Biochemist: The target is Neurotoxin 8-related gene product 1/2/3, from the scorpion Androctonus mauritanicus mauritanicus: GVRDAYIADNKNCIFTCYRDSYCKTECIKNGAETGYCIWIGEYGNACWCIKLPNKVPIKVPGKCN

The starting antibody Fv, numbered sequentially along each chain, is: VH: QVQLVQSGAEVKKPGASVKVSCKASGYSIKYRRINWMRQAPGQGLEWMGWIVGSPYIITYADKFQGRVTFTLDTSISTAYMELSRLRSDDTAVYYCARNLGGSDDDYPINIWGQGTLVTVSS VL: DVVMTQSPLSLPVTLGQPASISCRSSQSVVYGNGFTLLHWYLQKPGQSPQLLIYEVSNRASGVPDRFSGSGSGTDFTLKISRVEAEDVGVYYCMQMLGPRTTFGQGTKLEIK

Here is the predicted structure of the unmutated complex.
């Protein structure tokens, strides 16, 4: 399955971004349909991926370690 | 191509509300921020905020917080801006706008609706 | 909010002569390791605004090379090397740092 989500690494760290093209590239590399850079309150700009495969880690509540 | 088409001009009395529509064609409105701006006669552009459907997030400019409401109807690819408790100084052309997705991902706001004149007079 | 201040607010120019518009921000508009989220728009009479320059110095598609942008930190400049009649309108700088957007007051360019 797929879902829209903030992609994260294996340490629960968001992909900080500056440009939509960066997030599009990173989301597609990970099997998403597309992605873009959008502001998350306390984290600033982070990549949001559209239709990201369930196997790919996403941001969950808690600290980036 | 990607277009944003806004509803027609409105004349309102002070104290009323107005709801401006912004219909997107050529793509799904869910996956991009829709910004709202206004421009009073002879004045500059003023940002009112934005809405996005995925993730679902709304940001209002402080000046309009409490008076403006943004909504989306993704089934008809339409965004709405409602401004309540209108005053004469709310007379302005209201614009919806977005950045172009896809091939021009790095552009800031570059697709604008044609504008909707809202006149508030007693 | 980041305040954007343009100078001049009115700019009469002779056809074929250069024009220069200044934009200053109340705080840095640099995000991360060097992306500067400062953009320029032109609103021609009776039209919606159109993107002219993005990220300080990049011309949008279809924008003639007589338009150029420069600057850093809080001080930015838009230049038109040789003003043409079609350049008449109001020029805005705009910042998009963080979730909020602000415009400068606008500079009205007119042919004198």
């Amino acid at each position: 399955g797929v879902r829209d989500a903030y992609i994260a690494d294996n340490k629960n760290c968001i992909f900080t971004c500056y440009r939509d093209s960066y997030c599009k590239t990173e989301c597609i590399k990970n099997g998403a349909e597309t992605g873009y850079c959008i502001w998350i309150g306390e984290y600033g700009n982070a990549c949001w991926c559209i239709k990201l495969p369930n196997k790919v880690p996403i941001k969950v509540p808690g600290k980036c370690n | 191509q990607v277009q944003l088409v806004q509803s027609g001009a409105e004349v309102k009395k002070p104290g009323a509300s107005v709801k401006v529509s912004c219909k997107a064609s050529g793509y799904s409105i869910k996956y991009r921020r829709i910004n709202w701006m206004r421009q009073a006669p002879g004045q500059g552009l003023e940002w009112m905020g934005w809405i996005v459907g995925s993730p679902y997030i709304i940001t209002y400019a402080d000046k309009f917080q409490g008076r403006v409401t943004f909504t989306l109807d993704t089934s008809i690819s339409t965004a709405y801006m409602e401004l309540s408790r209108l005053r004469s100084d709310d007379t302005a052309v209201y614009y919806c706008a977005r950045n172009l997705g896809g091939s021009d991902d790095d552009y800031p706001i570059n697709i604008w609706g044609q504008g909707t004149l809202v006149t508030v007079s007693s | 909010d980041v305040v954007m201040t343009q100078s001049p607010l009115s700019l009469p120019v002779t056809l074929g002569q250069p024009a220069s518009i200044s934009c200053r921000s109340s705080q840095s508009v640099v995000y991360g390791n060097g992306f500067t989220l400062l953009h320029w728009y032109l609103q021609k009479p009776g039209q919606s605004p159109q993107l002219l320059i993005y990220e300080v110095s990049n011309r949008a598609s279809g924008v003639p090379d007589r338009f150029s942008g420069s600057g850093s930190g809080t001080d930015f400049t838009l230049k038109i090397s040789r003003v043409e009649a079609e350049d008449v309108g109001v020029y805005y700088c705009m910042q998009m740092l963080g979730p909020r957007t602000t415009f400068g007051q606008g500079t009205k360019l007119e042919i004198k």

Where do they meet?

Structural biologist: Heavy CDR-H2 covers toxin strand residues Y36, I38 and W48, while acidic CDR-H3 reaches toxin helix residues S21 and K24. The light chain meets toxin loop residues Y18, R19 and W39. All structures and effects on binding here are computed, not measured.

Biochemist: What do light N33G and F35W do in CDR-L1?

Structural biologist: Predicted binding is essentially unchanged, so neither is kept. Light W35 rests against toxin Y18 as phenylalanine does, and light position 33 has no stable contact either way.

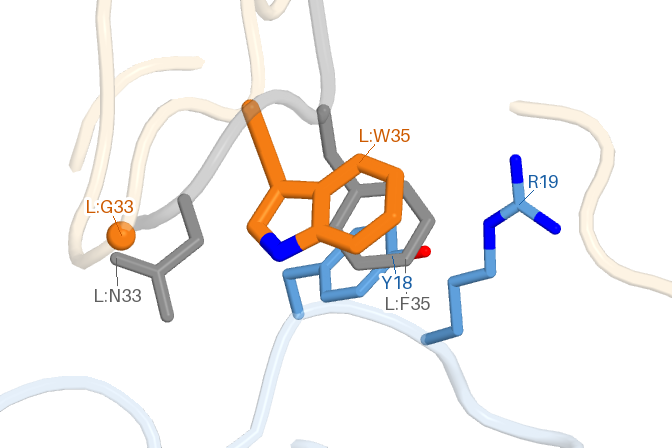
Light F35W and N33G near toxin Y18 and R19, with old side chains gray, new ones orange and toxin residues blue. Dashes in these pictures mark polar contacts in a single prediction; the discussion ignores those that don't recur across predictions.

Biochemist: What about heavy P55L with light P99W?

Structural biologist: The pair is predicted to impair binding severely and is dropped. Originally, heavy P55 sits against toxin I38 and W48, and light P99 against toxin W39. The variant cannot be placed reliably, and neither mutation can be blamed alone.

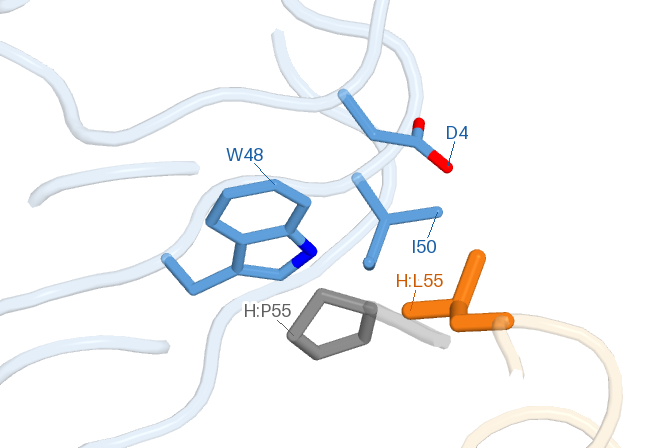
Heavy P55L near toxin D4, W48 and I50, with the old binder overlaid on the new pose.

Biochemist: And light F35Y alone?

Structural biologist: The predicted effect is neutral, so phenylalanine stays. Tyrosine keeps the aromatic contact with toxin Y18 and also reaches R19, without evident benefit.

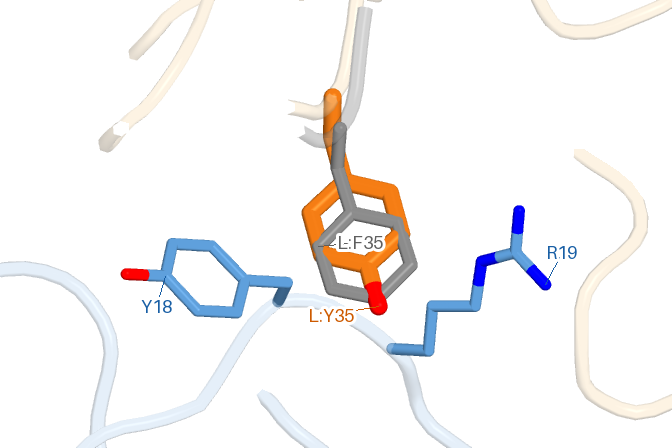
Light F35Y beside toxin Y18 and R19.

Biochemist: Suppose heavy Y31F, W50L and S54V come with light N33W?

Structural biologist: That variant greatly underperforms in silico and is discarded. In the parent sequence, heavy Y31 and W50 touch toxin I50 and I38, respectively, and the heavy S54 hydroxyl hydrogen-bonds to toxin D4 and W48. Valine lacks that hydroxyl, a plausible cost, but four mutations and no dependable pose leave the cause open.

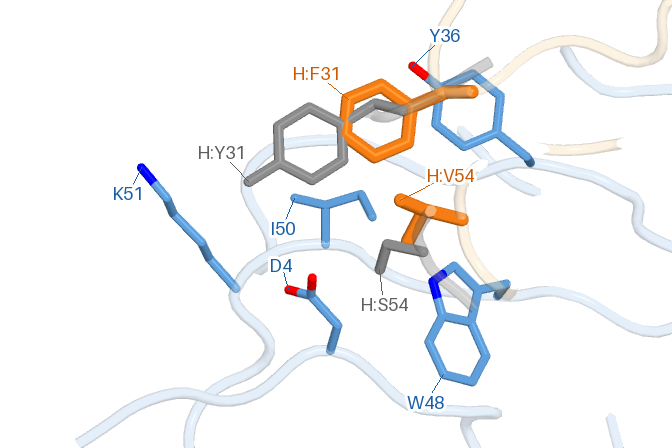
Heavy S54V and Y31F near toxin D4, Y36, W48 and I50.

Biochemist: How do light E55D and P99W fare?

Structural biologist: They are predicted to improve binding, and both enter the parent sequence. In CDR-L2, the shorter light D55 preserves the salt bridge to toxin R19. In CDR-L3, light W99 touches toxin I40 as well as W39, and heavy W50, I57 and T59 also gather against I40. Covering that hydrophobic side chain may explain the gain.

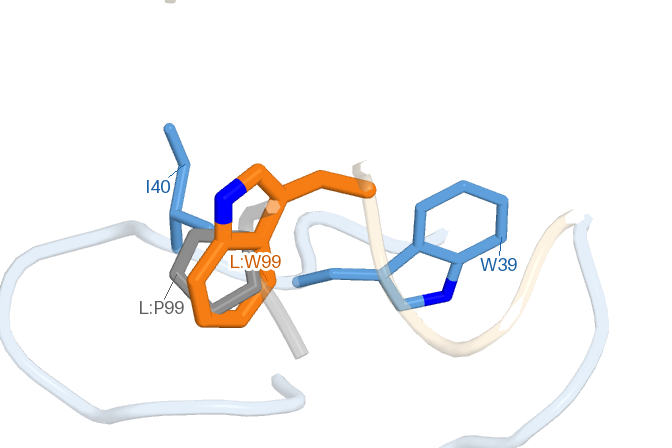
Light P99W beside toxin W39 and I40.

Biochemist: What happens with heavy S54E and L100N plus light Y31L and W99M?

Structural biologist: The predicted effect is strongly negative, so none is retained. Heavy E54 replaces serine's side-chain hydrogen bonds with a negative charge near toxin D4, suggesting repulsion. However, light L31 also loses toxin Y18 and N45, light M99 trades toxin I40 for N45, heavy N100 has no stable partner, and the antibody shifts.

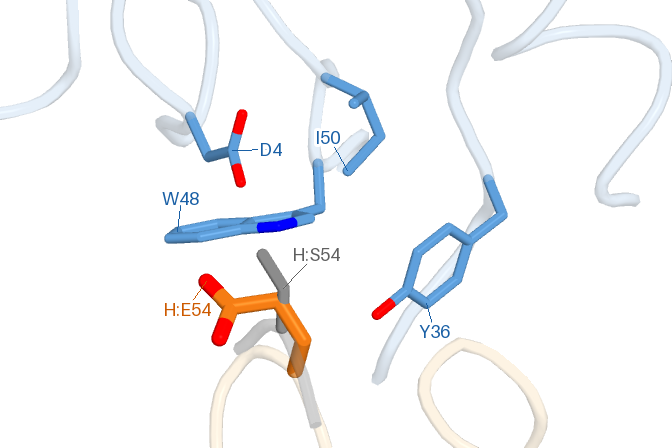
Heavy S54E among toxin D4, Y36, W48 and I50.

Biochemist: What does light N33G do by itself?

Structural biologist: It performs about equally in silico and is left out. Light N33 now leans on toxin Y18, which glycine only grazes. A new hydrogen bond from light Y31 to that residue's backbone may compensate.

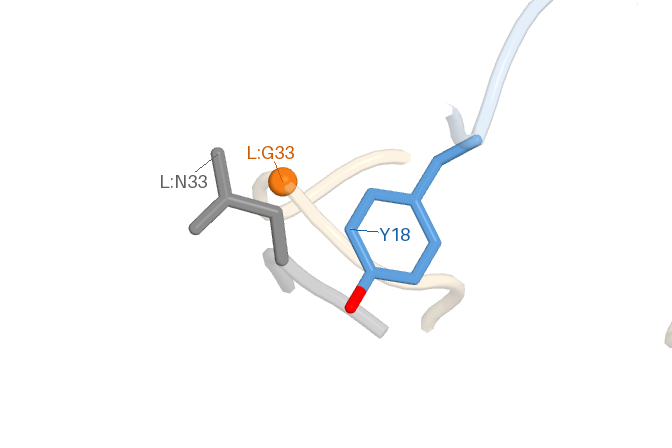
Light N33G beside toxin Y18.

Biochemist: And the reversion, light W99P?

Structural biologist: It probably underperforms in silico, so tryptophan stays. Proline keeps toxin W39 but loses I40, the pose moves, and heavy R33 loses its bonds to toxin D20 and the C37 backbone. This tentatively credits tryptophan with some of the earlier gain.

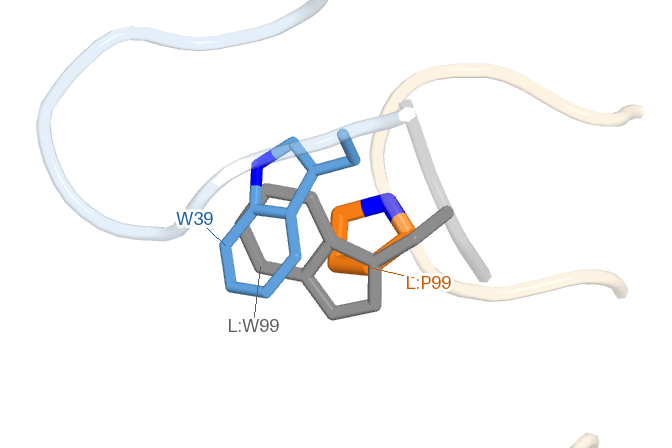
Light W99P near toxin W39, with the old binder overlaid on the new pose.

Biochemist: How about heavy L100H in CDR-H3?

Structural biologist: It is expected to make little difference and is not adopted. Leucine only brushes toxin D20, and histidine finds no lasting contact. Some heavy-chain packing against toxin I40 disappears without an evident penalty.

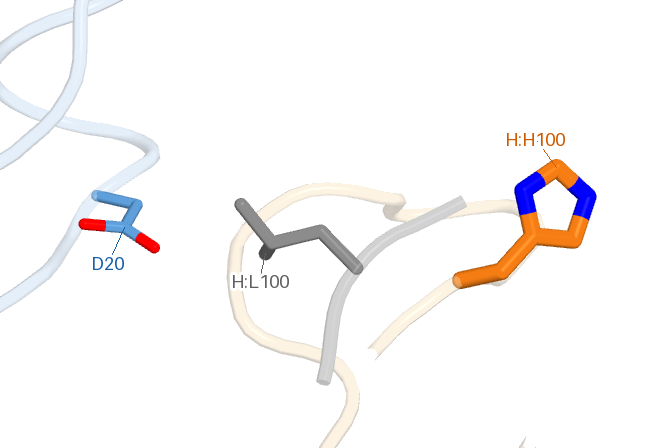
Heavy L100H near toxin D20.

Biochemist: What follows from heavy P55W?

Structural biologist: This single mutation is expected to hurt badly, so proline remains. Its compact ring fits against toxin I38 and W48, whereas tryptophan yields no trustworthy pose. The position may need a small side chain, proline's backbone constraint, or both.

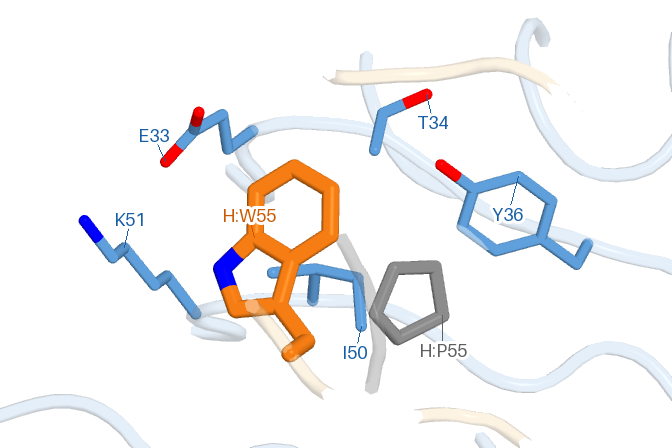
Heavy P55W near toxin T34, Y36, I50 and K51, with the old binder overlaid on the new pose.

Biochemist: And heavy Y31D, R32M and P55Y with light W99F?

Structural biologist: Together they are predicted to impair binding sharply and are set aside. They alter residues touching toxin I50, I38, W48, W39 and I40, and the new arrangement is too uncertain to read. Another bulky replacement for heavy P55 fits the pattern, though the other mutations could contribute.

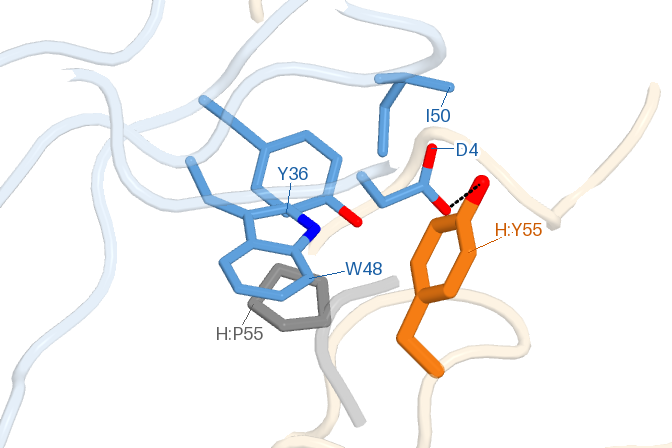
Heavy P55Y near toxin D4, Y36, W48 and I50, with the old binder overlaid on the new pose.

Biochemist: What about heavy D105T in CDR-H3?

Structural biologist: The predicted effect is negative, and aspartate stays. Threonine hydrogen-bonds to toxin D20 but gives up the salt bridge to K24, while heavy R33 loses the toxin C37 backbone. The missing charge may matter, although that bridge also vanishes in the first variant at no apparent cost.

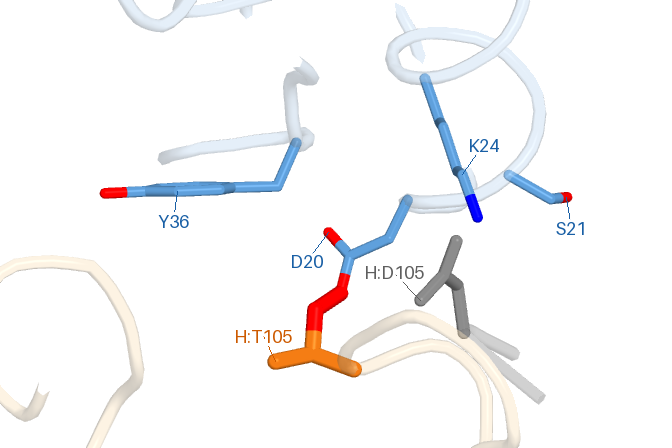
Heavy D105T near toxin D20, S21, K24 and Y36.

Biochemist: How do heavy V52I and G101Q fare with light Y31N and F35W?

Structural biologist: This variant outperforms in silico and becomes the parent sequence. Heavy I52 touches toxin Y36 as valine does, and heavy position 101 still lacks a stable partner. Light N31 loses tyrosine's hydrogen bond to toxin N45 and scarcely reaches Y18, while light W35 keeps toxin R19 but loses Y18. These contacts do not explain the gain.

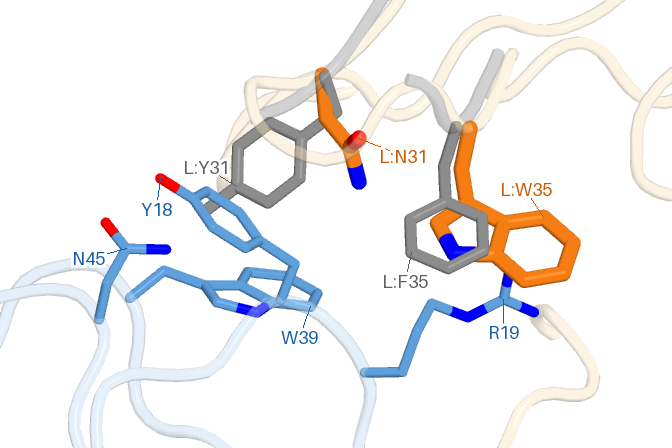
Light F35W and Y31N near toxin Y18, R19, W39 and N45.

Biochemist: And light N33G on this background?

Structural biologist: Here it is expected to help, and it is kept. Glycine again gives up most contact with toxin Y18, but light N31 gains a hydrogen bond to that residue's backbone. Since the mutation shows no benefit alongside light Y31, glycine's flexibility may pay off only with its new neighbors.

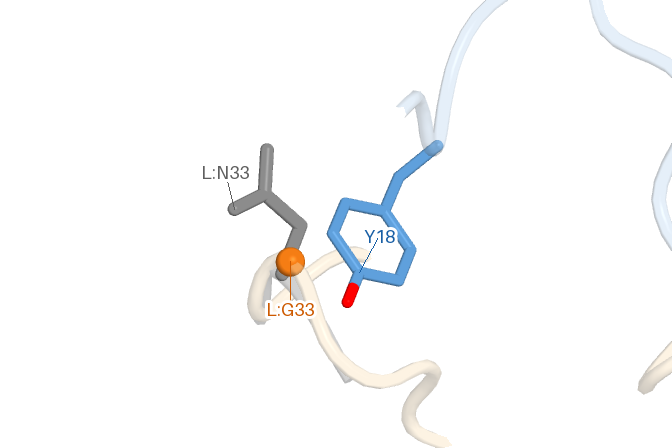
Light N33G next to toxin Y18.

Biochemist: Which design is best overall?

Structural biologist: The one carrying heavy V52I and G101Q with light Y31N, N33G, F35W, E55D and P99W. It far outperforms the start in silico, with a confidently predicted interface: VH: QVQLVQSGAEVKKPGASVKVSCKASGYSIKYRRINWMRQAPGQGLEWMGWIIGSPYIITYADKFQGRVTFTLDTSISTAYMELSRLRSDDTAVYYCARNLQGSDDDYPINIWGQGTLVTVSS VL: DVVMTQSPLSLPVTLGQPASISCRSSQSVVNGGGWTLLHWYLQKPGQSPQLLIYDVSNRASGVPDRFSGSGSGTDFTLKISRVEAEDVGVYYCMQMLGWRTTFGQGTKLEIK

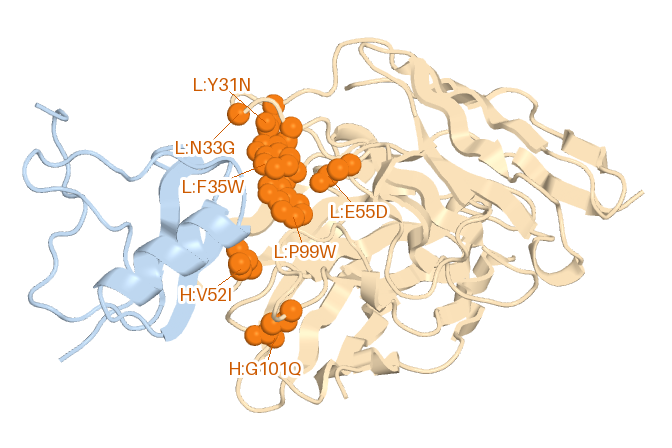
The final complex, with the toxin pale blue, the antibody pale orange and side chains differing from the start as orange spheres.

Biochemist: So what does this toxin want from a binder?

Structural biologist: The predictions favor hydrophobic cover over its strands and nearby I40, supplied by heavy Y31, W50, I52, P55 and I57, with small, polar heavy S54 bonding to toxin D4 and W48. They also favor complementary charges: heavy R33 facing toxin D20, heavy D105 facing toxin K24, and heavy D106 and light D55 facing toxin R19.

Around toxin Y18 and R19, they prefer polar light N31, flexible light G33 and aromatic light W35 in combination. Light W99 is probably useful, though it is not among the final model's main contacts. They argue against bulk at heavy position 55, against neutralizing heavy D105 and, from combined mutations only, against valine or glutamate at heavy position 54.